# A nanobody interface with a SnoaL-like protein

This site on a SnoaL-like protein from Paludibacterium mixes small nonpolar surfaces with charged side chains and exposed backbone. A binder has to cover the former while offering partners to any polar groups it takes out of water. All structures here are computed, and each statement about binding is a prediction from a modelled interface, not a measurement.

Target sequence: MNHANLVTEALQTVLSGATEPGLVERYFAPSYTQLVDGKQLDYTSFVRHLATLHQRVESLDLRIDQLIAQDDKVVSVHYVTVKKSDATQTFYKVIAVFTIQAGRIVRCEELTRLEQGDNVDRDLGSC

Starting nanobody: DVQLQASGGGSVQAGGSLRLSCVASQNVSRFPVLGWYRQVPGSQRERVALIHKDDIYYAGSVEGRFTISRDNAKNSIYLQMNNLKPEDSAVYYCRAVYGRMYWGQGTQVTVSS

Modelled complex:
């Protein structure tokens, strides 16, 4: 699987709510680190974040706008719409750089910007 | 938008069998993740079976008794449930994931001793 397809599939499955054991390992290496707004998560914290995110939101819709791959890097521009159980909806723009080694994602660095909605749940739009 | 319609629930004696069906409004081949979940009132929804591309995963409590399958021609996924036990009684839901999570409406399974 080329790097662009790997990241596309990770976005459309794992990062869109398919966080069952074994699925995350198909896309993300155990050495995975994530950097968002100066905060770093390791693999264990990332998996816990995904599980918590799934429980906090009614639905999450992820739409890829642009994807650019070169060497071990994939850059995505994507949008995340989050609906909470109280029917509030927030809309985020995400620019993320993924680093891939041995067919798995080992790092993600991203910027996430709230485009519409409440600021109180800014972290809901991050990978 | 995608709609999922689950059916095939009912009442059965312990040791019996049922087959659940879930029909999608779009081609199921577009979903790399398909599955069945179940819920008893007052509890969280739990994974029963999942297809990820060509890989299949089962909850330990149902392994060897339940079989998930997919029929792309009928836009359907199935759950064959054999050797049913009273603890399998629950509302069963199908799920699909591609960019978004889609849930079907539940179908009740009741297993009497």

Numbering runs sequentially along each chain and follows no antibody scheme. Each variant is made from, and compared with, the best design so far, called the reference.

## CDR3 and its neighbouring contacts

Variant 1 puts lysine in place of Leu50 in the binder's CDR2 loop, with leucine in place of Gly99 and asparagine in place of Met101 in CDR3. The set is predicted to be strongly affinity-reducing. In the reference, Leu50 rests against target Glu20, the Gly99 backbone hydrogen-bonds to target Gln12, Ser16 and Leu62, and Met101 covers target Gly17 and His54. The variant has no reliable modelled placement, so the loss cannot be traced to one contact.

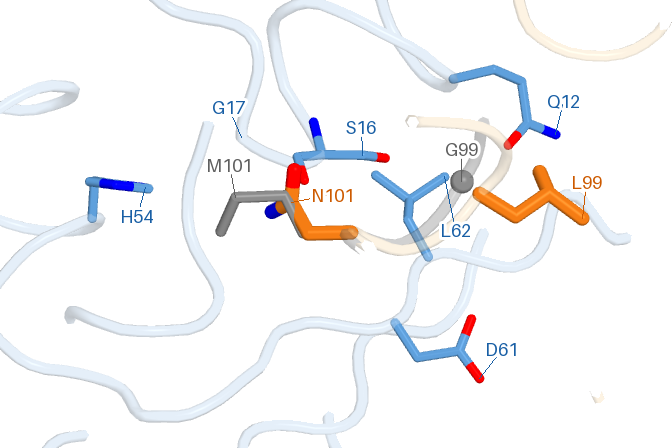
Leucine in place of Gly99 and asparagine in place of Met101, overlaid on the reference pose, with old side chains gray, new ones orange and target residues, including Gln12, Gly17, His54 and Leu62, blue. Throughout, dashed lines are the polar contacts of just the one model drawn; the text counts only contacts that most of the models share.

Variant 2 has glutamine in place of Arg95, phenylalanine in place of Tyr98 and lysine in place of Gly99. Under these CDR3 edits, the interface is expected to become much weaker. Neutral glutamine cannot reproduce Arg95's salt bridge to target Glu20, but both other edits alter residues touching target Gln12, and no dependable pose separates their effects.

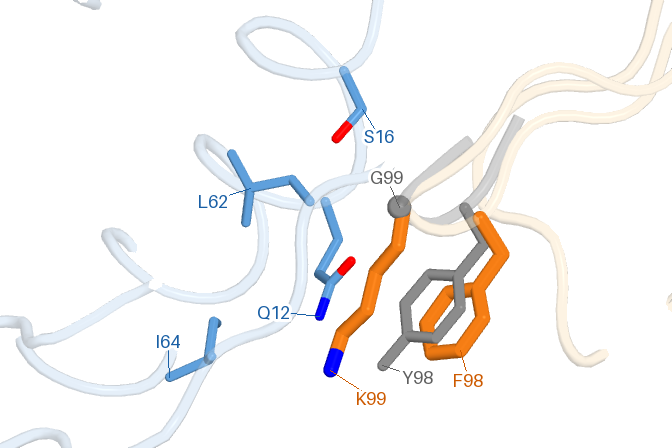
Lysine in place of Gly99 and phenylalanine in place of Tyr98, overlaid on the reference pose near target Gln12, Ser16 and Leu62.

If aspartate in place of Val33 and histidine in place of Met101 are introduced, as in variant 3, the predicted verdict is severe impairment. Val33, in CDR1, sits against target Thr13, Ala18 and Leu23. Burying a carboxylate on this largely nonpolar patch is probably costly, though the pose is uncertain and the histidine may contribute.

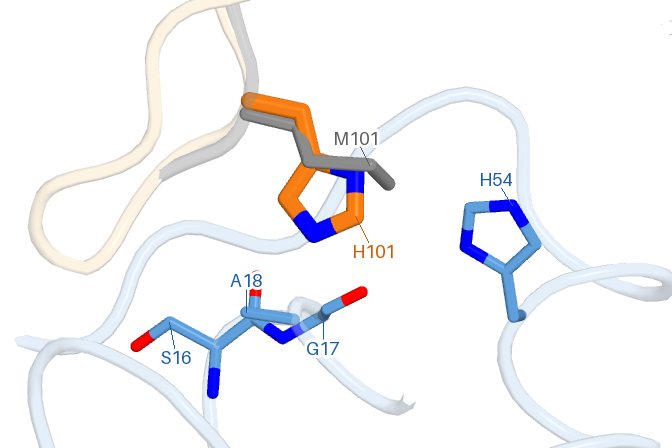
Histidine in place of Met101, overlaid on the reference pose near target Gly17 and His54.

Variant 4 carries phenylalanine in place of His52 and arginine in place of Tyr98, which push predicted binding far downward. His52, in CDR2, touches target Leu23, Arg26 and Tyr27 and hydrogen-bonds to the last. Phenylalanine cannot form that bond, and arginine replaces a ring beside target Gln12 with a flexible cation. Either could explain why no convincing complex emerges.

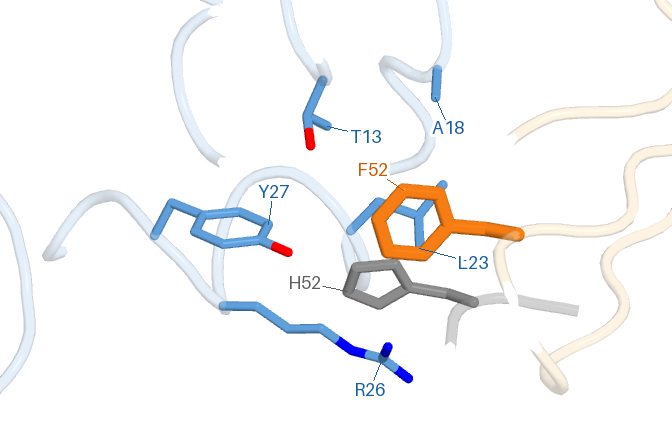
Phenylalanine in place of His52, near target Leu23, Arg26 and Tyr27.

## The tip of CDR3

With phenylalanine in place of Tyr98 as its only edit, variant 5 is predicted to outperform the reference, and it takes over that role. Both rings lie against target Gln12. The tyrosine hydroxyl thus seems dispensable, although the contacts do not show why removing it helps.

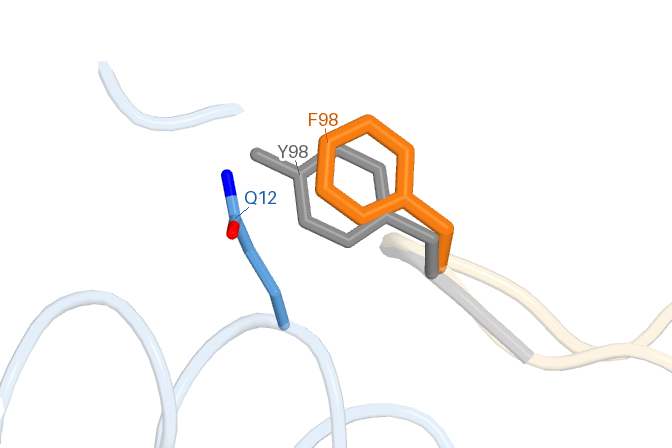
Phenylalanine in place of Tyr98, beside target Gln12.

Variant 6 has asparagine in place of Gly99, an edit computed to be sharply affinity-reducing. Gly99 pairs backbone to backbone with target Gln12 and Leu62 and also bonds to target Ser16. A side chain may disturb that close approach in this version of the loop, but there is no trustworthy pose to confirm it.

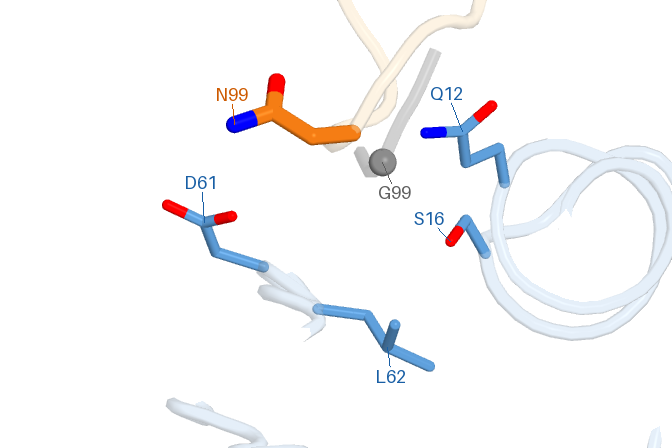
Asparagine in place of Gly99, overlaid on the reference pose near target Gln12, Ser16, Asp61 and Leu62.

Variant 7 combines isoleucine in place of Val28, arginine in place of Phe98 and asparagine in place of Gly99. The modelled interface becomes far weaker, with no settled placement. Val28, in CDR1, has no consistent target contact to lose. The arginine removes the ring against target Gln12, but the asparagine alone already gives a large loss on this reference.

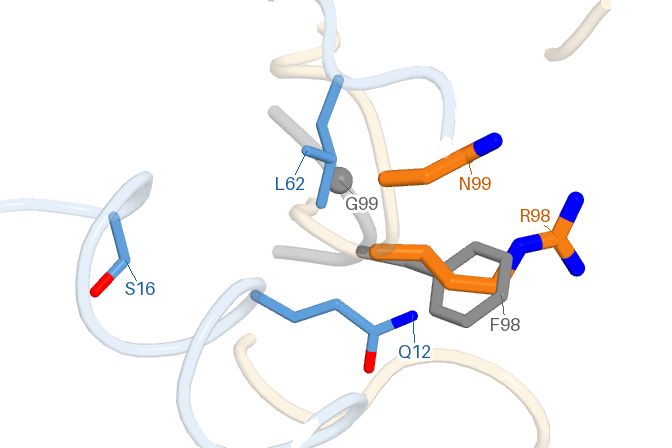
Asparagine in place of Gly99 and arginine in place of Phe98, near target Gln12, Ser16 and Leu62.

Variant 8 introduces asparagine in place of Tyr57, methionine in place of Phe98 and aspartate in place of Gly99. The expected result for binding is major impairment. In the reference, CDR2's Tyr57 leans on target Leu23 and hydrogen-bonds to target Arg26. Asparagine may be too short to do the same, while both CDR3 edits change what meets target Gln12. The new contacts cannot be modelled reliably.

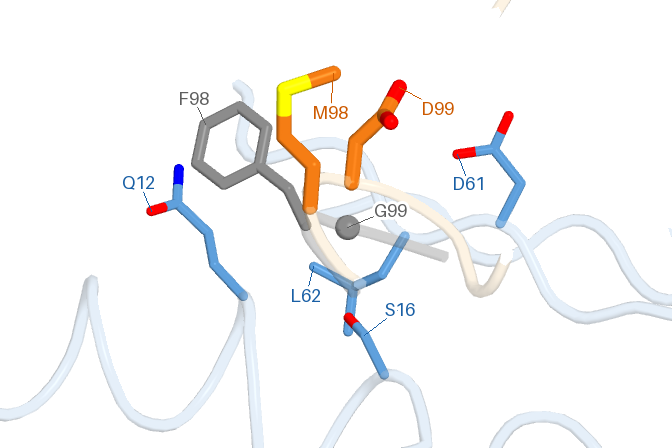
Aspartate in place of Gly99 and methionine in place of Phe98, overlaid on the reference pose near target Gln12, Asp61 and Leu62.

Variant 9 has leucine in place of Ile56, asparagine in place of Gly99 and glutamate in place of Met101. Together they push predicted binding upward, and all three pass into the reference. Asn99 keeps glycine's backbone hydrogen bonds and adds packing against target Leu62. Glu101 touches target Gly17 but lacks methionine's contact with target His54, and the binder's unedited Arg100 gains a salt bridge to target Asp61. Position 56, in CDR2, makes no lasting contact with either side chain.

Since asparagine alone is harmful in variant 6, its effect appears to depend on the accompanying edits. None of the three can be credited separately.

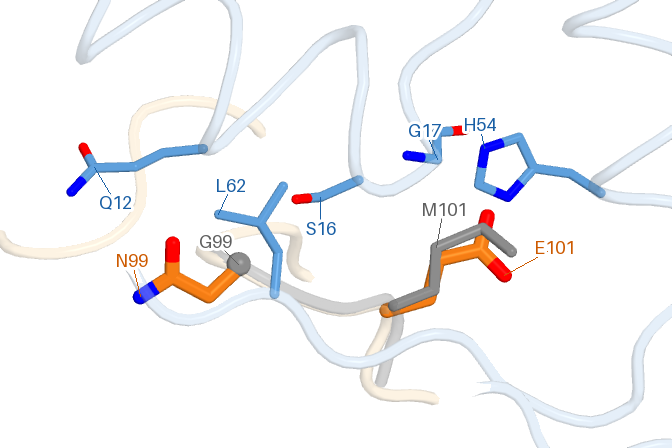
Asparagine in place of Gly99 and glutamate in place of Met101, near target Gln12, Gly17, His54 and Leu62.

## Salt bridges and side-chain packing

With lysine in place of Arg95, variant 10 is predicted to fall far short of the reference. Arg95 forms both a salt bridge to target Glu20 and a hydrogen bond to the backbone of target Gly17. Lysine keeps the charge yet yields no credible pose, suggesting that arginine's reach and branched set of hydrogen-bond donors matter.

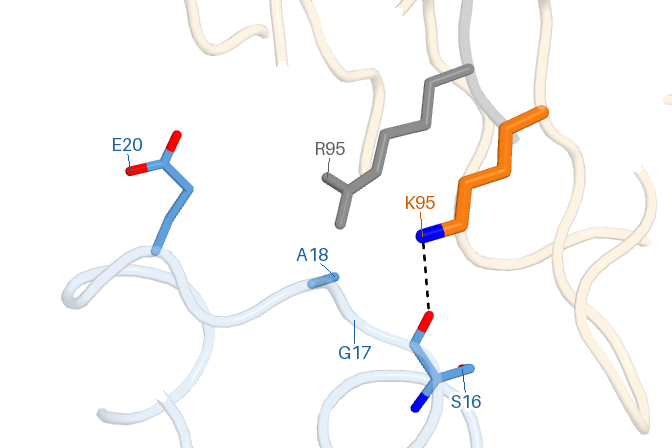
Lysine in place of Arg95, near target Gly17 and Glu20.

Variant 11 puts phenylalanine in place of Asp55, serine in place of Tyr57 and serine in place of Asn99. The prediction is strongly affinity-reducing. The reference holds target Arg26 through a salt bridge from Asp55 and a hydrogen bond from Tyr57. Replacing both partners plausibly hurts, but the placement is unresolved and the serine at 99 may also cost packing against target Leu62.

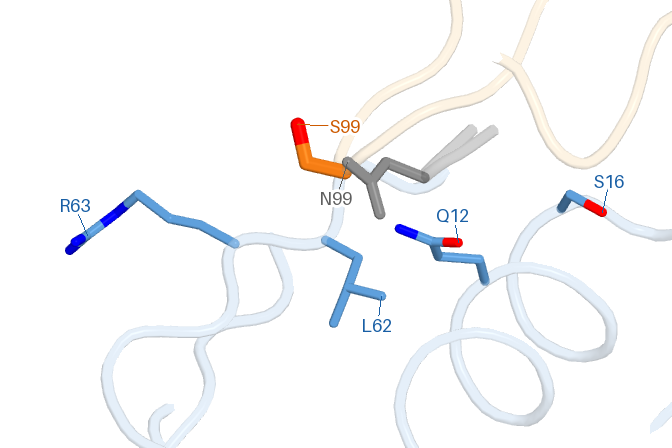
Serine in place of Asn99, near target Gln12, Ser16 and Leu62.

Under variant 12's single edit, serine in place of Val97, the interface is predicted to become much weaker. This CDR3 valine fits against target Thr13, Ser16 and Ala18. Serine is smaller and more polar, so it probably fills that space poorly, although no firm pose shows this.

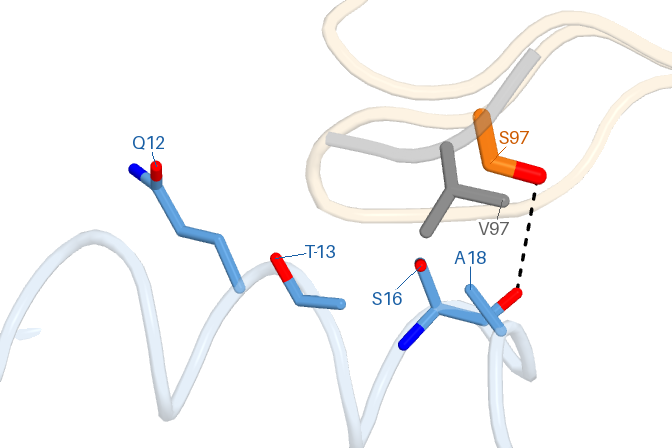
Serine in place of Val97, near target Thr13, Ser16 and Ala18.

If glutamine in place of Phe98 is introduced, as in variant 13, the computed verdict is a large impairment. Glutamine only grazes target Gln12, and the binder's neighbouring Val97 loses contact with target Thr13. A broad ring at 98 may therefore help seat the adjacent part of the loop as well as making its own contact.

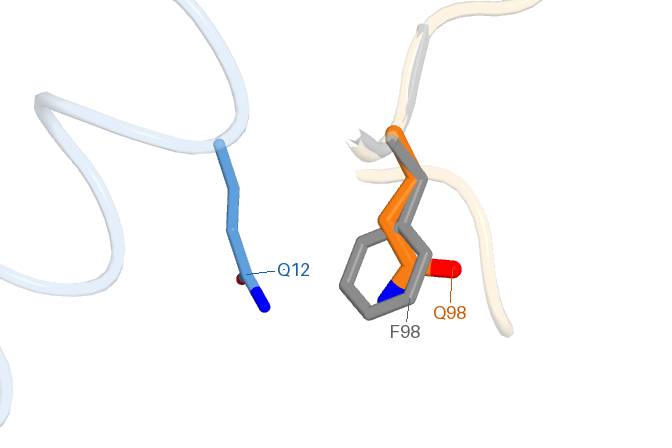
Glutamine in place of Phe98, beside target Gln12.

## Around target Leu23, Arg26 and Gly17

Variant 14 carries arginine in place of Val33, serine in place of Asp55 and asparagine in place of Tyr57. These drive expected binding steeply downward. A long cation replaces the compact valine facing target Thr13 and Ala18, and two partners of target Arg26 are exchanged. Crowding and lost charge pairing are both plausible causes, and the uncertain pose cannot distinguish them.

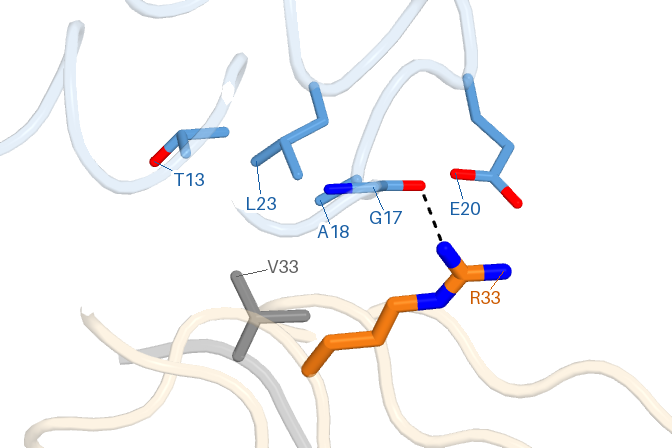
Arginine in place of Val33, near target Thr13, Ala18 and Leu23.

With methionine in place of Tyr57 and tyrosine in place of Phe98, variant 15 roughly matches the reference in predicted binding and is not kept. Met57 trades the hydrogen bond to target Arg26 for packing against target Gly22 and Leu23, while the binder's Asp55 gains packing against that arginine. Tyr98 still meets target Gln12. Given variant 5, the restored hydroxyl may be offsetting a benefit from methionine.

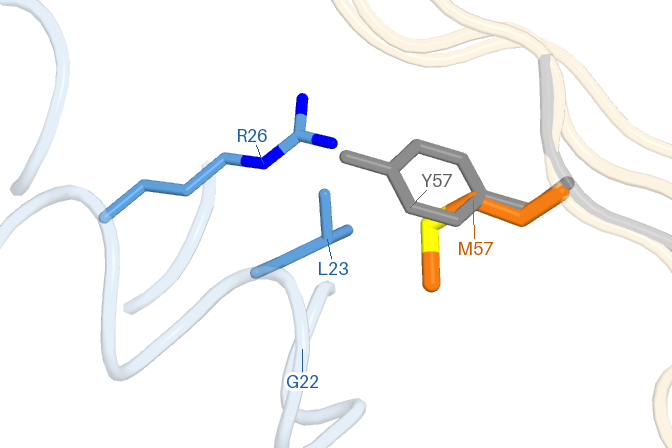
Methionine in place of Tyr57, near target Gly22, Leu23 and Arg26.

Variant 16 pairs methionine in place of Tyr57 with valine in place of Glu101. The pair is predicted to be affinity-enhancing, and both edits are kept. Met57 again lies on target Gly22 and Leu23, a surface suited to a flexible nonpolar chain. Target Arg26 gains packing from the binder's Asp55 and loses it from His52. Val101 keeps the contact with target Gly17, perhaps at a lower cost of shedding water than glutamate. Neither edit is tested alone.

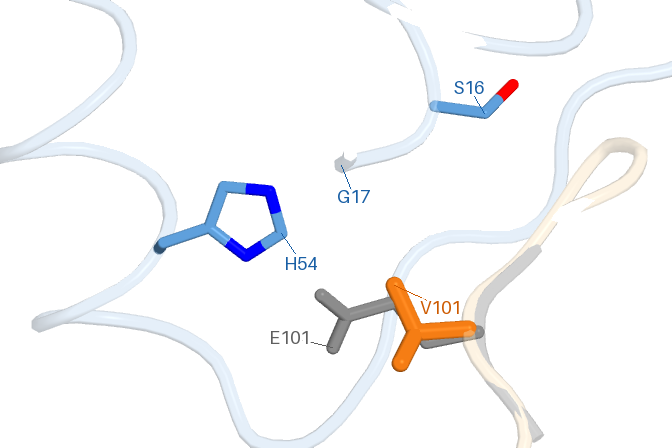
Valine in place of Glu101, near target Ser16, Gly17 and His54.

## The whole interface

Variant 16 is the best design overall and is predicted to bind far better than the starting nanobody. Its retained edits give Leu56, Met57, Phe98, Asn99 and Val101.

Final sequence: DVQLQASGGGSVQAGGSLRLSCVASQNVSRFPVLGWYRQVPGSQRERVALIHKDDLMYAGSVEGRFTISRDNAKNSIYLQMNNLKPEDSAVYYCRAVFNRVYWGQGTQVTVSS

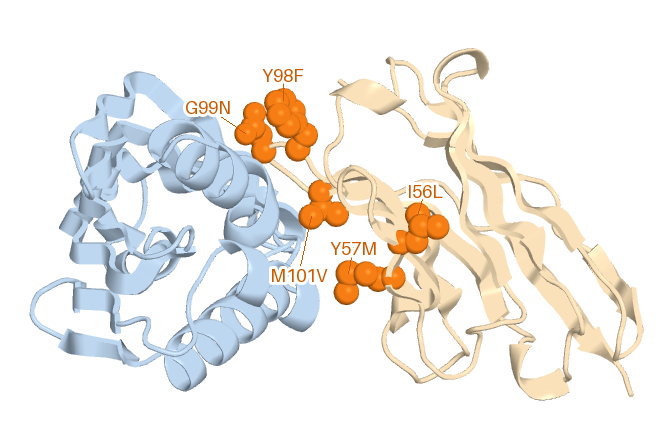
The whole final complex, with the target pale blue, the binder pale orange and side chains that differ from the start as orange spheres.

The predictions favor compact nonpolar side chains at binder positions 33 and 97, over target Thr13 and Ala18, and an aromatic ring at 98, preferably phenylalanine, against target Gln12. Methionine at 57 and valine at 101 are favored as a pair. Position 99 supplies backbone hydrogen bonds to target Gln12, Ser16 and Leu62. Glycine serves there, while asparagine is favored only alongside edits at 56 and 101.

Among polar contacts, the predictions favor arginine at binder position 95, which still bonds to the backbone of target Gly17 in the final model, though its salt bridge to target Glu20 is absent there. That model also pairs the binder's Lys53, Asp55 and Arg100 with target Glu9, Arg26 and Asp61, respectively. The binder's His52 hydrogen-bonds to target Arg26 and Tyr27, and its Tyr37 to target Glu20. None of those five binder residues is tested alone.

The clearest things to avoid are lysine at 95, serine at 97, glutamine at 98 and asparagine at 99 on its own. Combined edits also argue, less directly, against placing a charge at 33 or removing the binder's carboxylate opposite target Arg26.